Substitutions in a nanobody designed against a GAD-like domain-containing protein

The target was a GAD-like domain-containing protein from uncultured Oscillibacter sp.

Target sequence: MDLFQSFQRECPAPAALCGKYASVLPPELLNVWRGYGFGTLLDGCLKIINPDEYQDLLWDTYALGDSAIPVFATAFAGLLTWEKGRYLRFVNYQSGTFEDVCAGLKFFWCDLADGVFNDRFLELAQYREAVQTLGPLDFDECFG

Starting nanobody, numbered sequentially along the chain: EVQLVESGGGLVQAGGSLRLSCVASGITLKGRLNAWYRQPPGNERDWVATIVDDNINYADSVKGRFTVSRDNAKNTLYLQMNSLEPEDTATYYCWDFQEQIWGQGTLVTVSS

Predicted complex (target, then binder):
Amino acid sequence: MDLFQSFQRECPAPAALCGKYASVLPPELLNVWRGYGFGTLLDGCLKIINPDEYQDLLWDTYALGDSAIPVFATAFAGLLTWEKGRYLRFVNYQSGTFEDVCAGLKFFWCDLADGVFNDRFLELAQYREAVQTLGPLDFDECFG
Amino acid sequence: EVQLVESGGGLVQAGGSLRLSCVASGITLKGRLNAWYRQPPGNERDWVATIVDDNINYADSVKGRFTVSRDNAKNTLYLQMNSLEPEDTATYYCWDFQEQIWGQGTLVTVSS
């Protein structure tokens, strides 16, 4: 399955921003920024976000957030953060908890496409039901 | 078996031009995110350019001098390098995002 066929671009990633994060984010994510930009996957269920726009929220709400970089957002007010240059973590604002998702990003994209996370941090079935009932989200919205 | 094979490298004088090719087998390049990287002698791999469909982005150091294109009928990615400088000396690699694979590389040497 080609995960990015349904990608909806919200905005391009500026070259300066890619440069800012070049030494701390995985190269494959930077290539996604360069090639696709910021926007949505899975019909809006998962967002590829600009970390600079979410850093203040993360700092205010996540005790381990000093070195965490928010790189994805979910439709249900969750963030996926890149931690310690090594792993992806889900920060769940609905429950006030967090959990590790995967080490590196090598397998993240194929697992995302294969539905491995659908019943975890995505809650994809619940998301699709909410869209049918409440309508689609704008890029800066979430279901809450 | 999925393979990317780069070719077209060689020795060129400063100010010259080369065109690199990356031929894919086992995958179809159309619609994929592909990139060119280069590794100067004794250094880490540096990003050169990224292509998805018609969207192409370049590193500042090569912008205006290098051009990426893709021929979907030949399943081949190209890097046209003009106005070459000695600091462009490197082994050049193509890369495919979906398979997370590299080619074997092709050496470009730019003499002053």

All structures and binding outcomes described here were computed rather than measured.

The first step changed the binder by G to A at position 31 in CDR1 and N to H at position 55 in CDR2. What followed was a predicted impairment of binding. Position 31 only grazed target Y36 either way. Binder N55, however, had hydrogen-bonded to the backbone of target G35, whereas histidine merely brushed target R9. The lost bond was a plausible cause, though neither substitution was tested alone. The starting design stayed.

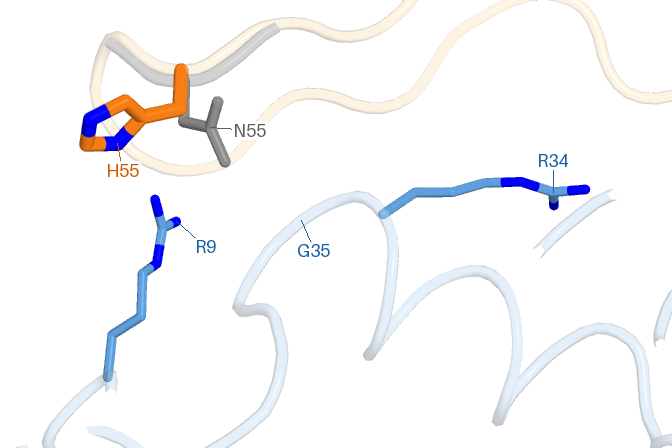
N to H at position 55 beside target R9, R34 and G35, with the old side chain gray, the new one orange and target residues blue. Throughout, dashed lines are the polar contacts of just the one model drawn; the text follows the consensus of the predictions, so the two can differ.

L to P at position 33 and A to V at position 35, placed in CDR1 of the starting design, shifted predicted binding very unfavorably and were dropped. Binder L33 had rested against target N31 and Y36, with binder A35 just reaching N31. The variant could not be placed reliably. Proline may have distorted the loop, or valine may have crowded its neighbors.

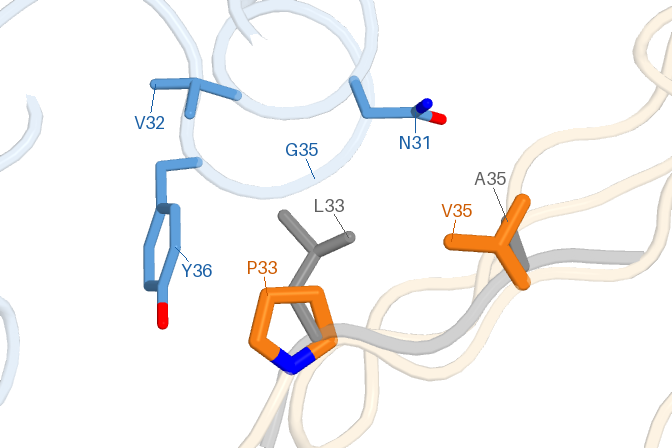
L to P at position 33 and A to V at position 35, overlaid on the earlier pose near target N31, V32, G35 and Y36.

Next, V to I at position 52 in CDR2 was examined. Predicted binding was diminished, so valine stayed. Both side chains lay against target G35 and Y36, and binder L33 even gained a contact with target V32. The contacts did not explain the decline, although room may have been limited so close to the target backbone.

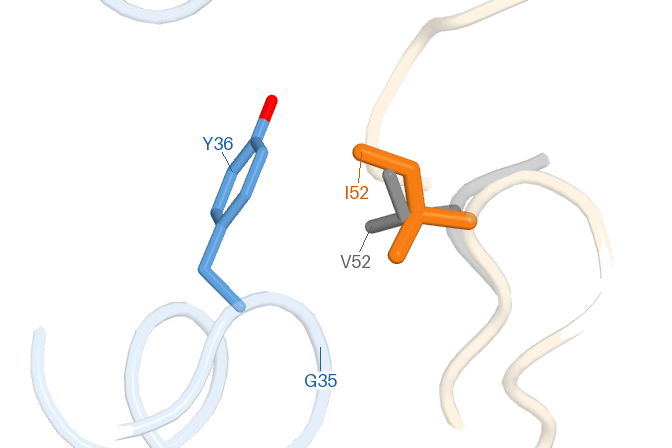
V to I at position 52 beside target G35 and Y36.

The binder was then changed by A to N at position 35. Predicted binding was severely impaired, and the substitution was discarded. Alanine had lightly touched target N31, while the asparagine variant had no dependable binding geometry. Both larger residues tried here had fared badly, suggesting a tight space.

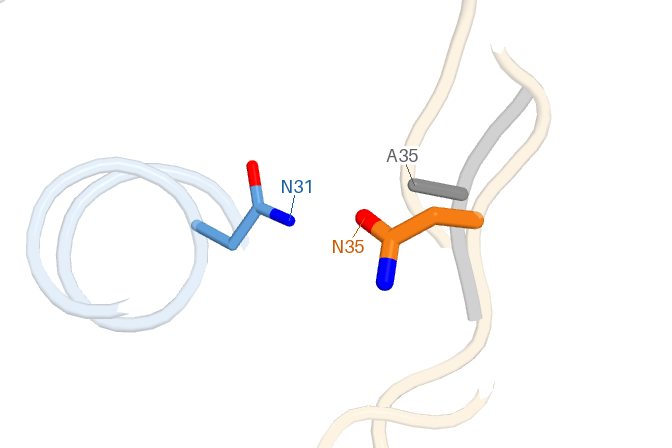
A to N at position 35 beside target N31.

T to V at position 50 in CDR2 left predicted binding about where it was, and threonine was retained. Its hydroxyl had hydrogen-bonded to target N31 while the side chain leaned on target R34. Valine, similar in shape but nonpolar, nestled against both without the bond. Fit seemed to matter more here than the hydroxyl.

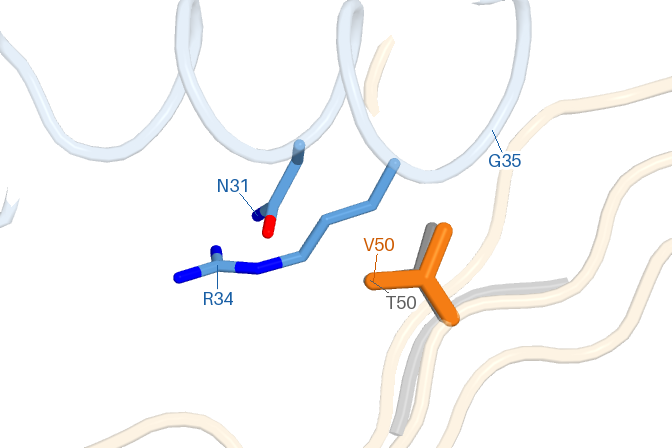
T to V at position 50 beside target N31, R34 and G35.

The next step examined R to H at position 32 in CDR1. Predicted binding was enhanced, making this the best design so far. Arginine had made no steady contact, and histidine only skimmed target D2. Elsewhere, binder Q98 gained contact with target D2 and a hydrogen bond to target Y36, and binder W47 bonded to target N31, while binder F97 lost touch with target E28. The benefit was probably indirect, arising from how the loops settled.

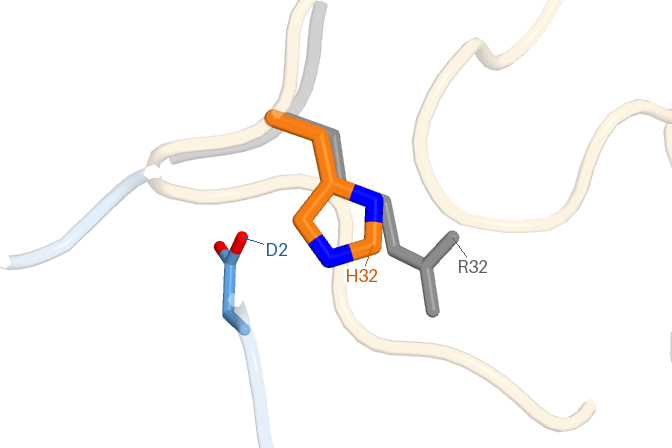
R to H at position 32 beside target D2.

The binder, now carrying H32, was changed by N to Y at position 57 in CDR2. A large predicted impairment followed, and tyrosine was rejected. Asparagine had hydrogen-bonded to the backbone of target R34, but the variant found no convincing placement. A rigid aromatic ring may have been too bulky where a small amide had fitted.

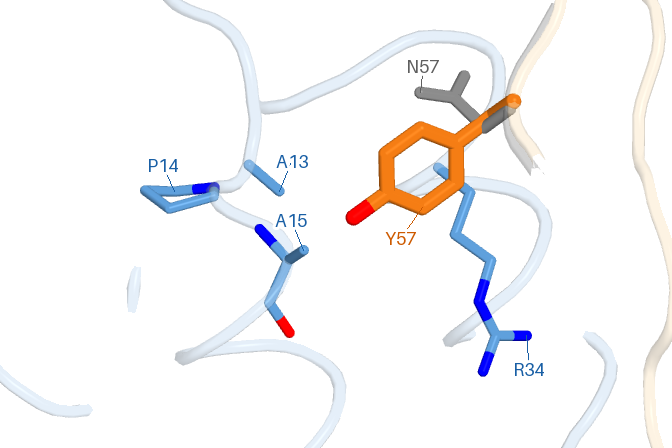
N to Y at position 57, overlaid on the earlier pose near target A13, P14, A15 and R34.

G to T at position 31 and N to Q at position 57, placed in the best design so far, shifted predicted binding favorably, and both were carried forward. Threonine, like glycine, only grazed target D2 and Y36. The longer glutamine lay against target R34 instead of bonding to its backbone. These contacts did not clearly explain the gain or assign it to either substitution.

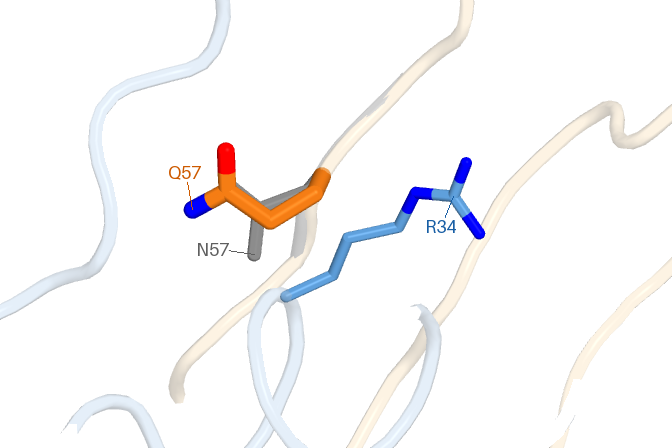
N to Q at position 57 beside target R34.

F to H at position 97 in CDR3 was examined next. Predicted binding was greatly diminished, so phenylalanine stayed. Both rings sat against target F4, V32 and W109, but histidine was a smaller, more polar partner for this hydrophobic patch. Although binder Y37 gained contact with target P27, binder W95 lost target E28 and N31, and binder T50 lost target R34. The poorer match apparently unsettled the wider interface.

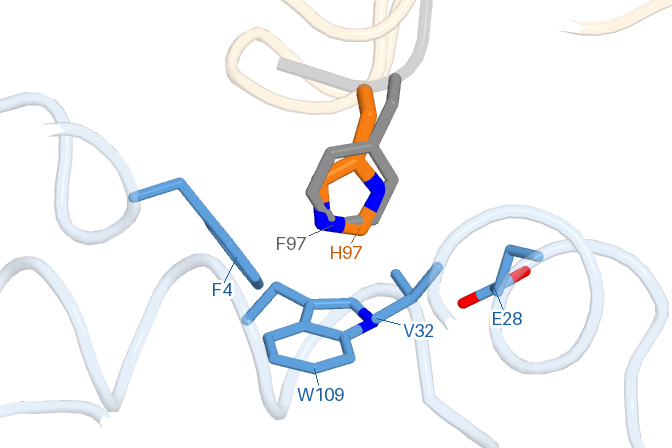
F to H at position 97 beside target F4, E28, V32 and W109.

The binder was then changed by V to S at position 52 and Q to N at position 100 in CDR3. Predicted binding was enhanced, and this became the best design so far. Serine gave up valine's contact with target Y36 but hydrogen-bonded to the backbone of target G35, while binder N55 traded its own bond there for close contact. New hydrogen bonds also joined the backbone of binder T31 to target Y36, and binder Q57 to the backbone of target A13. Position 100 went from brushing target E28, K106 and W109 to brushing K106 alone. A small hydroxyl suited the exposed backbone at G35, though serine's contribution was not isolated.

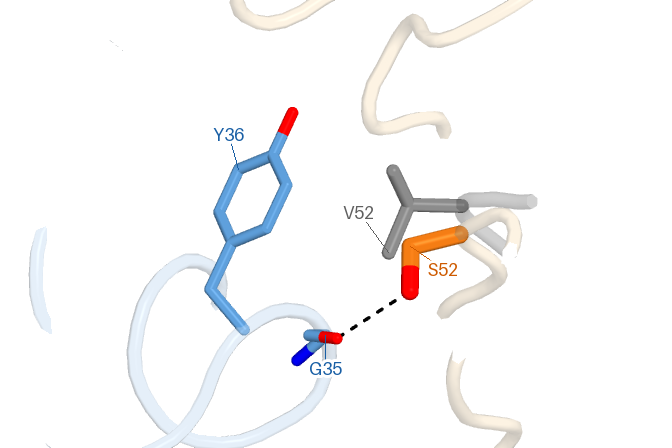
V to S at position 52 beside target G35 and Y36.

T to P at position 50 and Q to G at position 57, placed in that design, shifted predicted binding very unfavorably and were not kept. Binder T50 had engaged target N31 and R34, and binder Q57 had reached target A13, A15 and R34. No trustworthy complex emerged. Proline could have disrupted the strand, while glycine removed the side chain behind those contacts.

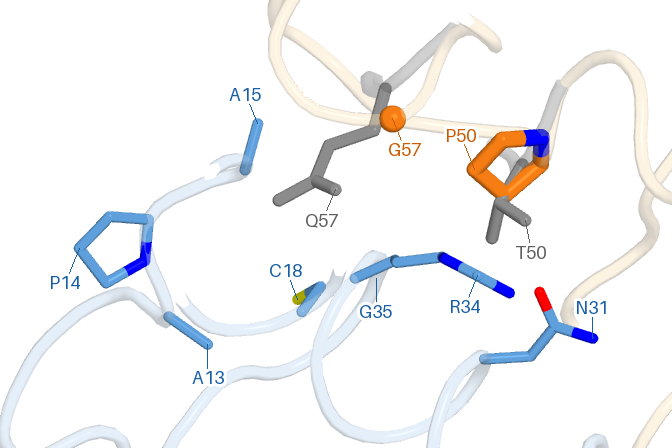
T to P at position 50 and Q to G at position 57, overlaid on the earlier pose near target A13, P14, A15, C18, N31, R34 and G35.

T to G at position 31 and Q to D at position 57 were examined together. Predicted binding was diminished, and both were discarded. Glycine lost the backbone hydrogen bond to target Y36. The shorter aspartate still met target R34 but no longer reached target A13 or A15, and binder L33 and N55 lost contact with target G35. Any attraction between aspartate and arginine was apparently too little to compensate.

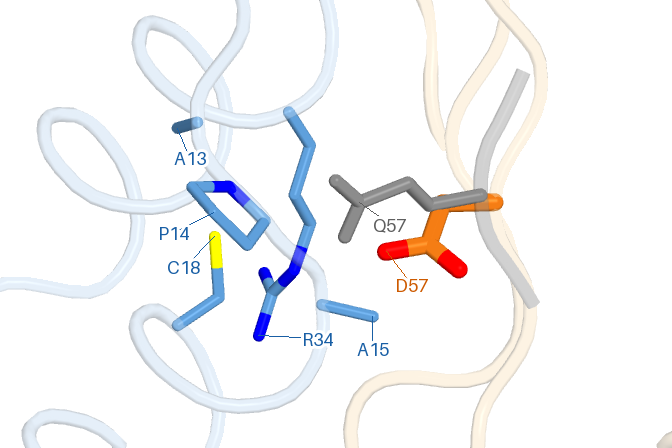
Q to D at position 57 beside target A13, P14, A15, C18 and R34.

The binder was next changed by D to Q at position 54 in CDR2. There was essentially no net effect on predicted binding, and aspartate stayed. It had skimmed target R9 and G35, whereas glutamine hydrogen-bonded to R9 through its own backbone. A new bond at this seemingly peripheral position brought no evident advantage.

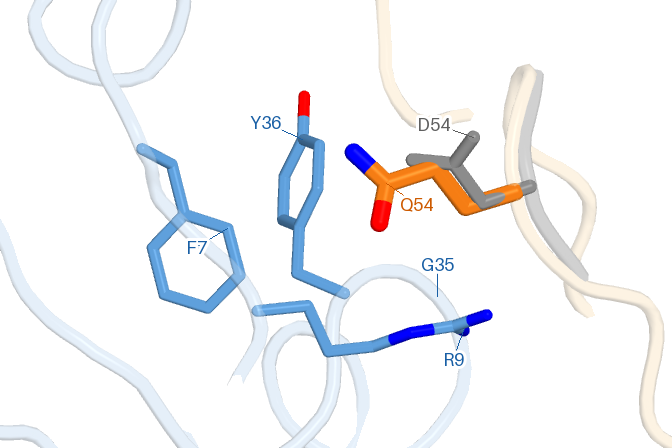
D to Q at position 54 beside target F7, R9, G35 and Y36.

T to D at position 31 and Q to Y at position 98 in CDR3, placed in the best design so far, shifted predicted binding very unfavorably and were dropped. Binder T31 and Q98 had both hydrogen-bonded to target Y36, and Q98 also to target D2. The variant's placement was too uncertain to interpret. Aspartate may have been repelled by D2, or tyrosine may have been too large for glutamine's space.

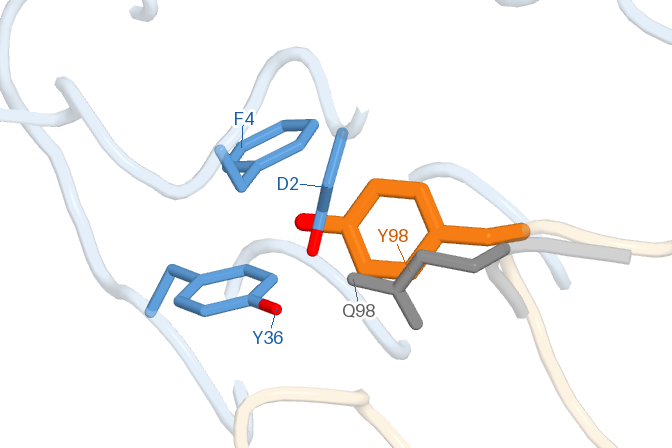
Q to Y at position 98, overlaid on the earlier pose near target D2, F4 and Y36.

Q to S at position 98 was then examined alone. Predicted binding was diminished, so glutamine remained. Serine lost the hydrogen bonds to target D2 and Y36 and just touched target M1. Binder S52 gained contact with Y36, but binder T31 lost its bond there and binder L33 left target G35. Polarity alone seemed insufficient without glutamine's reach.

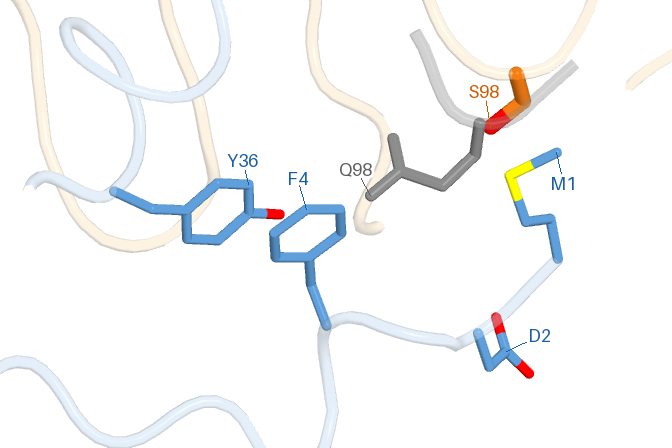
Q to S at position 98 beside target M1, D2, F4 and Y36.

The binder was changed by T to D at position 50 and N to S at position 100. Predicted binding was severely impaired, and neither was kept. No reliable arrangement was found for the variant. Binder N100 had only brushed target K106, whereas T50 had fitted closely against target N31 and R34, so burying a charge at position 50 was the likelier, though unproven, cause.

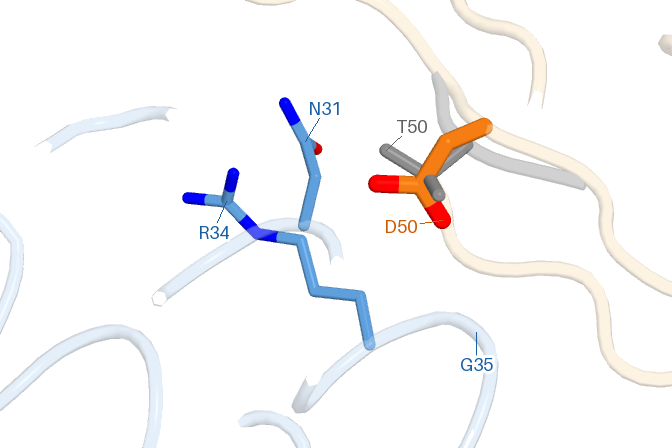
T to D at position 50, overlaid on the earlier pose near target N31, R34 and G35.

F to Q at position 97, placed in the best design so far, shifted predicted binding very unfavorably and was rejected. With a flexible amide replacing the ring that had met target F4, V32 and W109, the binder could not be positioned with confidence. As with histidine, a polar residue seemed ill suited to this patch.

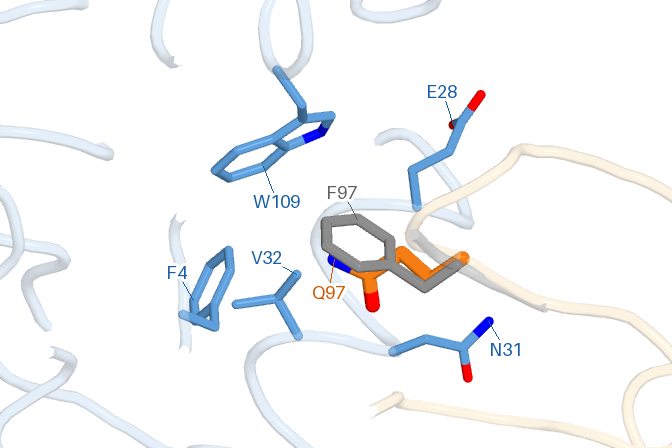
F to Q at position 97, overlaid on the earlier pose near target F4, E28, N31, V32 and W109.

The best design overall was the one from the tenth step, differing from the start by T31, H32, S52, Q57 and N100. It was predicted to bind far better than the starting design, with a confidently modelled interface.

Final sequence: EVQLVESGGGLVQAGGSLRLSCVASGITLKTHLNAWYRQPPGNERDWVATISDDNIQYADSVKGRFTVSRDNAKNTLYLQMNSLEPEDTATYYCWDFQENIWGQGTLVTVSS

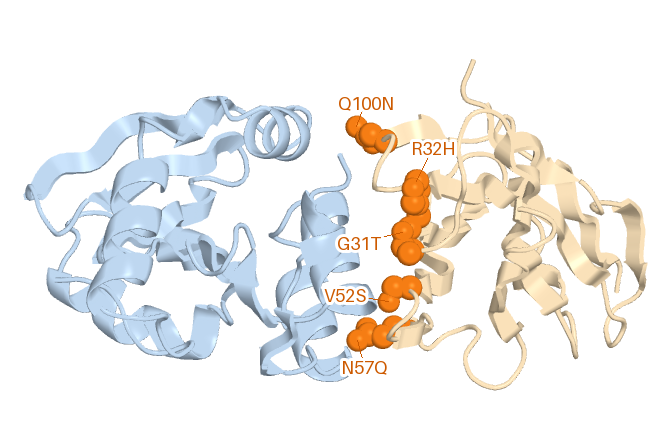
The final complex, with the target pale blue, the binder pale orange and side chains differing from the start as orange spheres.

Against this target, the predictions favored a hydrophobic aromatic ring at binder position 97, facing target F4, V32 and W109. Binder L33, Y37, W47 and W95 lined the target's helical stretch from E28 to Y36, joined at position 50 by a compact, uncharged threonine or valine. Around that core, the favored design used neutral polar residues of suitable length: S52 and N55 against the backbone of target R34 and G35, Q57 reaching target A13, and Q98 bridging target D2 and Y36. Histidine was preferred to arginine at binder position 32, and threonine at 31 accompanied a backbone bond to target Y36.

The predictions disfavored polar replacements at binder position 97, added bulk at 35 and 52, tyrosine at 57 and a short side chain at 98. Proline at 33 or 50 and aspartate at 31, 50 or 57 also looked worth avoiding, though each was tested only alongside another substitution.